Designing a minibinder against peptidyl-tRNA hydrolase

The binder covers a largely helical, hydrophobic surface on peptidyl-tRNA hydrolase from Rhodoblastus sphagnicola, bordered by loops, strands and several charged side chains. It is an 84-residue minibinder that meets this surface with its first two helices.

Target sequence: MRLEVGRRCAGGSVAGKSGRTGIALRRLENQGYIARMKQVLLVNSALALPPGKMAAQVAHASIAAFLVATNANRQKWLDVGMPKIVLDGQNEAQLDMMLRRAREADIPAYLVRDAGRTVVAAGTVTCLGLGPAPIREIDALTGALVLLK

Starting binder: DKKEKINLALRLALEFTDEIMKVLKKIPIDPDDPDVQDFIQQLLDFMDEIFDRDDDGELSDEELARAFRQLRREIREFGRERRQ

Predicted structure:
Amino acid sequence: MRLEVGRRCAGGSVAGKSGRTGIALRRLENQGYIARMKQVLLVNSALALPPGKMAAQVAHASIAAFLVATNANRQKWLDVGMPKIVLDGQNEAQLDMMLRRAREADIPAYLVRDAGRTVVAAGTVTCLGLGPAPIREIDALTGALVLLK
Amino acid sequence: DKKEKINLALRLALEFTDEIMKVLKKIPIDPDDPDVQDFIQQLLDFMDEIFDRDDDGELSDEELARAFRQLRREIREFGRERRQ
């Protein structure tokens, strides 16, 4: 698996604004309300990958999406313990559509394709990483999706 | 059971990614830095060698935990070398 090096999304300009009222935000951050970040990982469940292979693809998506996220979102996410949610992304067409929606919303995203070292064909779309980004922005994209069963 | 294997594999793989990210937090991250890209690719390749197998159900929980402990050591060693 190689990291895909493409043009950067403009997502950094969208998600980094957490300090609009600095004193009030610091008080709320001490309570954990304002610094709510997450990363969402969408699995191509139609492939029915073996558990280890699926987990490896999810890890690839998590790391690659982290690397293309804004520095501000990365730091906030790290500070709150790197929460991740794995969702059922259904199939390749759904993942491709979600990637386009993420780009339109300036949410950092990375689409993982398998390198062909296993039973699936090389270039097969396996997983999509979204974020880290503010929960409200990610929920706008993923709110209709269900947890991976 | 199959659901329990999926949950264990996901938990361990995501714990592995957390260890990578903790190291990356401690060094300057430039996504265009070839050394960072090479490090990440090497770790992902190691993960694939262990977990990207058609027979995943043959690894015991203890074998999985041992493999992830080994991977965590490799990550921490890379982070130590980058700080020098």

All structures and changes in binding here are computed, and none is confirmed by measurement. Each step makes one or more mutations in the parent, the best binder so far, and is judged against it.

Step 1. Would K25V be predicted to help or hurt the interaction with the target? Result: Neither, really. In helix 1 of the binder, K25 lies against target L78 and forms a salt bridge with target D79. Valine keeps the hydrophobic contact and gives up the bridge, which suggests that this charge pair contributes little. The parent stays.

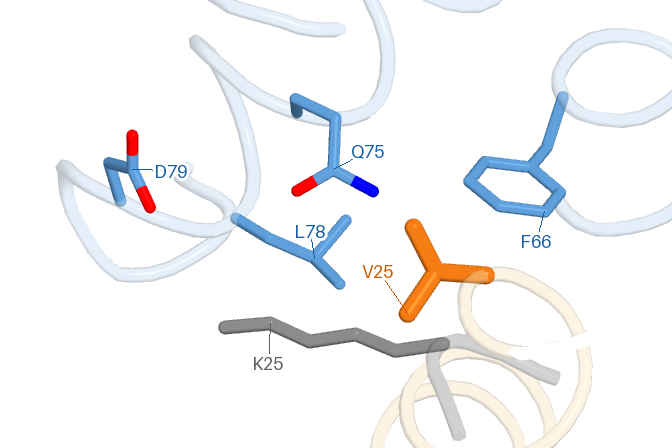
K25V near target L78 and D79, with the old side chain in gray, the new one in orange and target residues in blue. Throughout, dashed lines are the polar contacts of just the one model drawn; a bond that most other predictions lack is treated as absent in the text.

Step 2. If T17A and M21F were made, would you expect a stronger or weaker binder? Result: Stronger, by prediction. Both sit in helix 1. Alanine at 17 keeps threonine's contact with target I63 but leaves A59. Phenylalanine at 21 keeps methionine's target partners, I63, F66, W77 and M82, and adds S62 and K84. A broad ring plausibly suits this aromatic, oily patch, though the two mutations share the credit. Both carry forward.

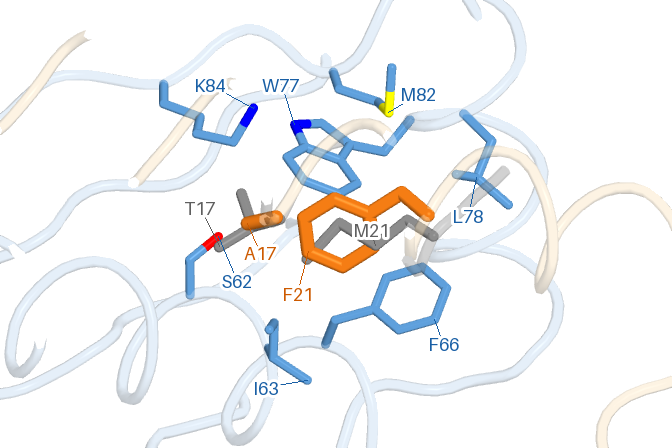
M21F and T17A with target S62, I63, F66, W77, M82 and K84.

Step 3. Would L14F and K25R make the binder better in the model? Result: Probably not; it looks worse. Binder R25 keeps the same ties to target L78 and D79. At position 14 of helix 1, phenylalanine still touches target V58 and K84, but trades A59 for the strand residues L41 and V86. The binder shifts, and its D54 loses a salt bridge to target K53. The ring may be too bulky here, although it is not tested alone. Both mutations are dropped.

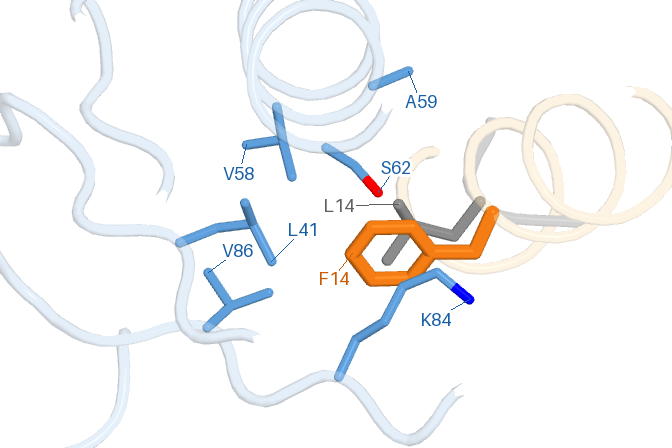
L14F among target L41, V58, A59, K84 and V86.

Step 4. Would K3Y, A13M, K25S and R53Q be expected to compromise the binder's hold? Result: Yes, the predicted hold is far weaker. Binder A13 rests on target A55, and methionine spreads onto A56 and A59 as well, while binder L14 loses target V58 and A59. Crowding against the target helix is one possible cause. Binder Y3 still meets target K149, S25 keeps target L78 without the salt bridge, and Q53 gives up a faint contact with target P50, G52 and K53. The parent is kept.

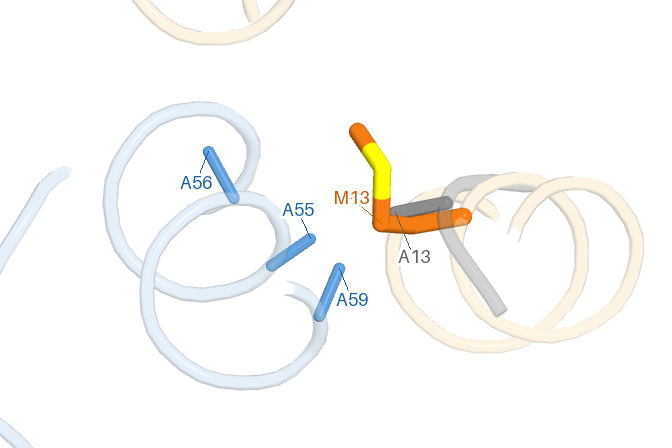
A13M facing target A55, A56 and A59.

Step 5. Would K2R, E15Q, L24I and M47L help or hurt the modelled interaction? Result: Help. At the start of helix 1, arginine moves off target P51, touches A48 and hydrogen-bonds to the backbone of L49. In helix 2, binder L47 lies over target A56 and A59, where methionine met A59 and H60. Binder I24 keeps target F66, and position 15 stays off the interface. The new hydrogen bond or leucine's fit over the small alanines could explain the gain, but neither is isolated. All four enter the parent.

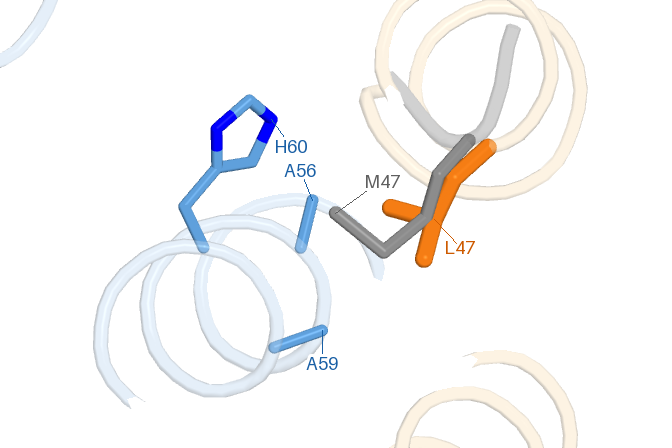
M47L beside target A56, A59 and H60.

Step 6. With L10I and F21V, would you predict a stronger or weaker binder? Result: Neither; it looks comparable. Binder I10 touches target A55 and V58 as leucine did. Valine at 21 holds target I63 and F66 but loses S62, W77, M82 and K84. Nearby, binder A17, K22 and I24 pick up target A59, M82 and L78, respectively, perhaps compensating. The ring therefore seems dispensable in this setting. Neither mutation is kept.

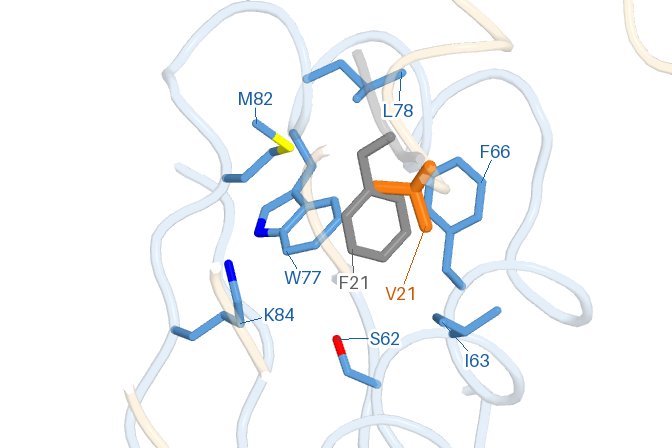
F21V with target S62, I63, F66, W77, M82 and K84.

Step 7. Would L12A, F21H, I40L and R53H be predicted to improve the binder? Result: Probably not; it looks much worse. Histidine at 21 keeps most of phenylalanine's neighbors and hydrogen-bonds to target S62, but puts a polar ring in a hydrophobic patch. Binder A12 is off the interface, L40 keeps target L67, and H53 loses arginine's light contact. Helix 2 also loses hydrogen bonds to target H60 and K53. Polarity at 21 is a plausible culprit, but R53 is replaced in step 4 too, so its loss may matter. The parent stands.

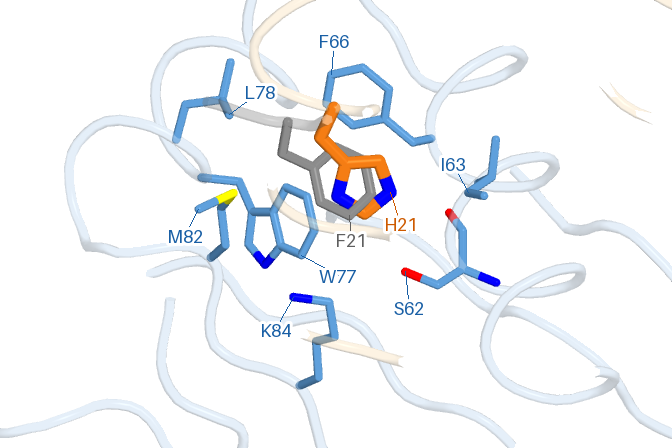
F21H with target S62, I63, F66, W77 and M82.

Step 8. Would D54W compromise the binder's computed hold on the target? Result: Unlikely; the hold would probably tighten. In helix 2, aspartate forms a salt bridge with target K53. Tryptophan instead lies against target P51 and G52, where the proline ring and exposed glycine backbone offer a good surface for a flat aromatic group. Elsewhere, binder F16 and P31 gain target I63 and F66, while a few helix 1 contacts lapse. This lone mutation earns the credit, plausibly by burying more surface, and joins the parent.

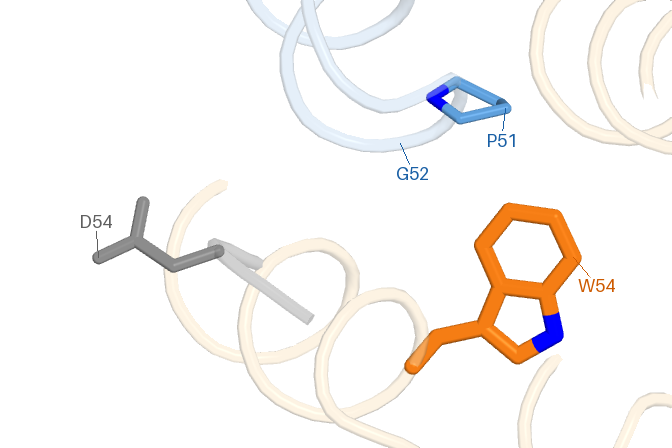
D54W at target P51 and G52, with the old binder laid onto the new pose.

Step 9. Would I6V, P28Q, F46G and D56K be expected to help or hurt binding? Result: Neither, really. Binder V6 keeps isoleucine's contacts with target P51 and M54, so a slightly smaller hydrophobic group appears sufficient. Position 28 in the loop and positions 46 and 56 in helix 2 make no lasting target contact before or after. The parent is unchanged.

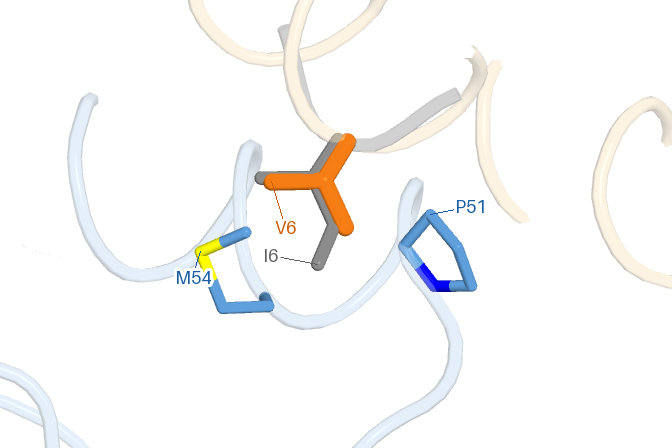
I6V against target P51 and M54.

Step 10. If A9M were made, would the modelled binder be stronger or weaker? Result: Neither; it is much as before. In helix 1, alanine only grazes target P51, G52 and A55, whereas methionine settles onto P51 and G52. Binder W54 loses target P51, however, so the two large side chains may compete for one surface. Alanine stays.

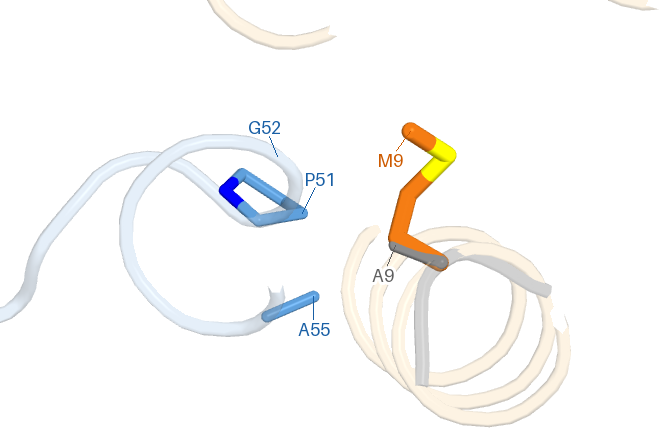
A9M near target P51, G52 and A55.

Step 11. Would K3R, I6L, A17V and I20M improve predicted binding? Result: Probably not; it looks unchanged. Along helix 1, L6 adds target L148 to P51 and M54, and V17 adds target A59, S62 and K84 to I63. Binder R3 remains clear of the target, and M20 gives up a slight touch on target I63. Binder L10 and F16 lose target M54 and I63, which may offset the additions. None of the four is adopted.

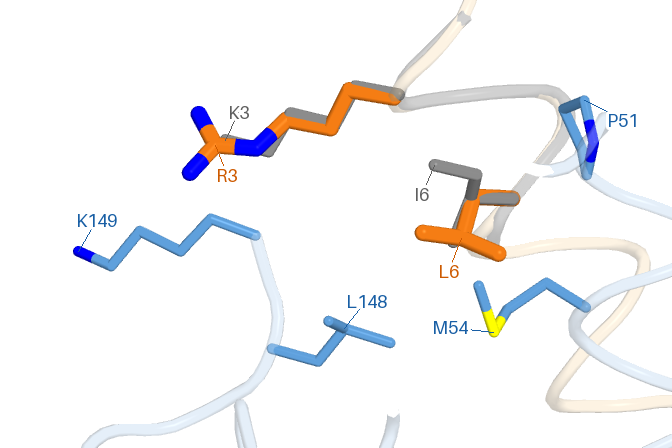
I6L and K3R with target P51, M54, L148 and K149.

Step 12. Would I20R, F21R, D32E and F51H be expected to undermine the hold? Result: Yes, the predicted loss is large. Binder R21 keeps only target M82, abandoning I63, F66, W77 and K84, and R20 lies against target I63. Binder E32 loses the salt bridge to target R74. Binder H51 keeps target G52, A55 and A56 and adds a hydrogen bond to the G52 backbone. The binder also shifts position. Charges on this hydrophobic face are a likely cause, though the blame cannot be apportioned. The parent is retained.

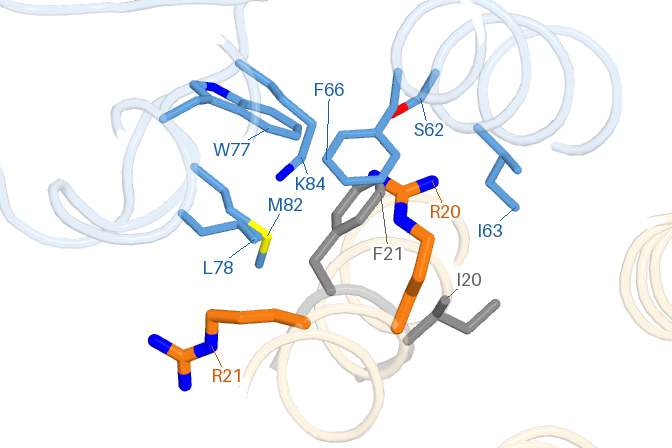
F21R and I20R near target I63, F66, W77, M82 and K84.

Step 13. Would R2S, P31V, D48R and D52E help or hurt the computed interaction? Result: Neither, really. Binder S2 drops the hydrogen bond to target L49, and R48 drops the one to target H60, only brushing A56 and R117. Binder E52 gains a salt bridge with target R117, while loop position 31 moves from target F66 to L67. These polar contacts may offset one another or simply count for little. The parent remains.

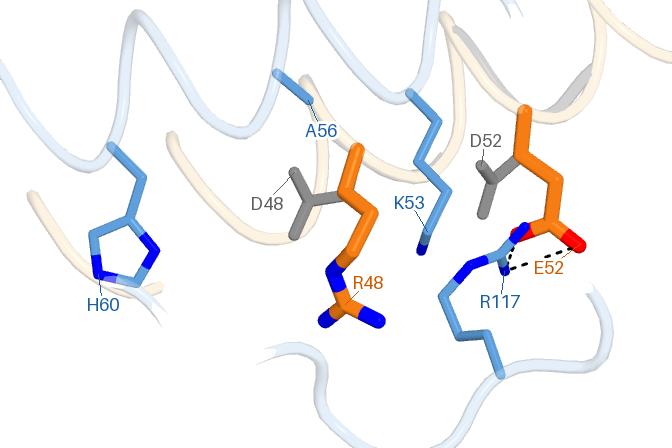
D48R and D52E with target K53, A56, H60 and R117.

Step 14. With I20L, P31V, D32E and R69K, would you expect a stronger or weaker binder? Result: Neither; the prediction is comparable. Binder L20 sits more firmly on target I63, V31 again trades target F66 for L67, and K69 in helix 3 is away from the interface. Binder E32 loses the salt bridge to target R74, so that loss alone seems unlikely to explain step 12. Nothing carries forward.

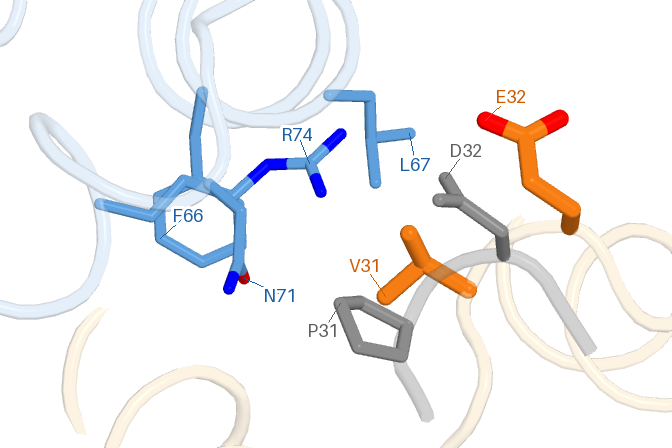
P31V and D32E near target F66, L67 and R74.

Step 15. Would R2T make the binder better in the model? Result: Probably not; it looks unchanged. The short threonine loses arginine's hydrogen bond to the backbone of target L49 and finds no replacement. The bond thus appears dispensable in this parent, weakening it as an explanation for step 5. Arginine stays.

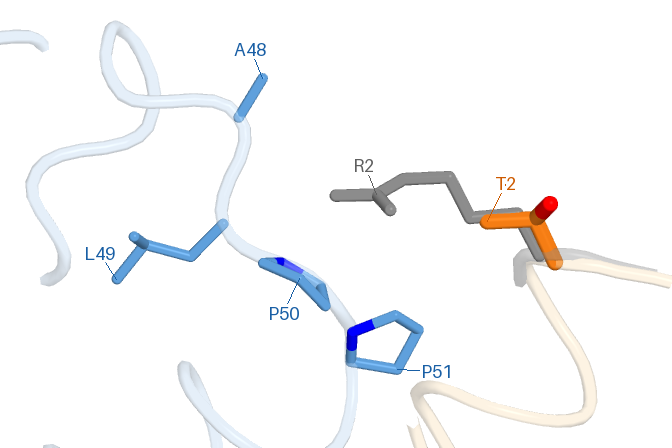
R2T near target A48, L49, P50 and P51.

Step 16. Would R2Q and L14I compromise the predicted hold? Result: Unlikely; it probably stays the same. Binder Q2 exchanges the hydrogen bond to target L49 for contact with P51. Binder L14 only skims target L41, V58, K84 and V86, and isoleucine skims just K84, so there seems little to lose. The parent is kept.

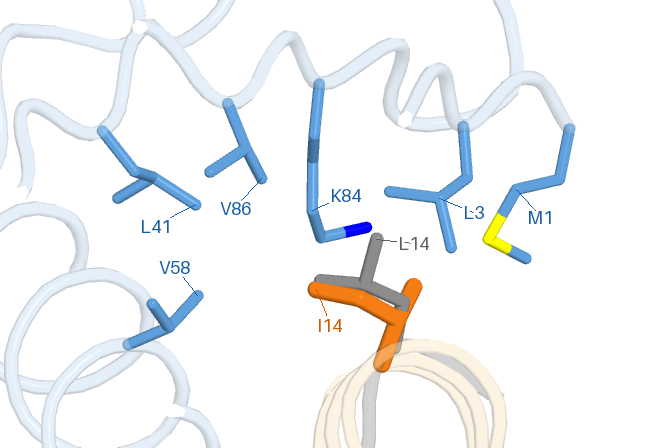
L14I near target L41, V58, K84 and V86.

The best design is the one from step 8, carrying K2R, E15Q, T17A, M21F, L24I, M47L and D54W. It is predicted to bind far better than the starting binder, with a confidently modelled interface.

Final binder: DRKEKINLALRLALQFADEIFKVIKKIPIDPDDPDVQDFIQQLLDFLDEIFDRWDDGELSDEELARAFRQLRREIREFGRERRQ

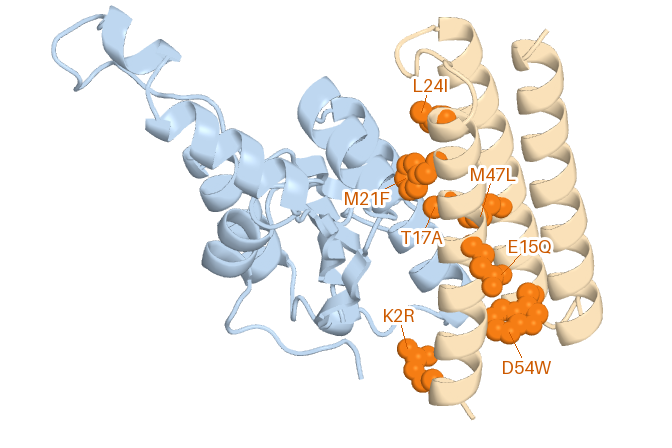
The final complex, with the target in pale blue, the binder in pale orange and side chains that differ from the start as orange spheres.

What does this target want from a binder? The predictions favor hydrophobic cover along its helical surface. At one end, target P51 and G52 suit tryptophan at binder position 54, the only improvement traced to a single mutation. Target P51 and M54 accept isoleucine, valine or leucine at binder position 6. In the middle, target A55, A56, V58 and A59 are covered by binder L10, L47 and F51, with a small alanine at 13. At the other end, target I63, F66, W77 and M82 favor a nonpolar residue at binder position 21, either phenylalanine or, in one combination, valine. Binder A17 and I24 flank it.

Polar contacts from binder positions 2, 25, 32 and 48 appear replaceable. Those from binder D18 to target K84 and from binder D55 to the backbone of target G52 and K53 are untested. The predictions argue against polar or charged residues at binder position 21, and suggest caution with extra bulk at 13 and 14, charge at 20, histidine at 51 and replacing R53. Each of these warnings rests on combined mutations, so none is established alone.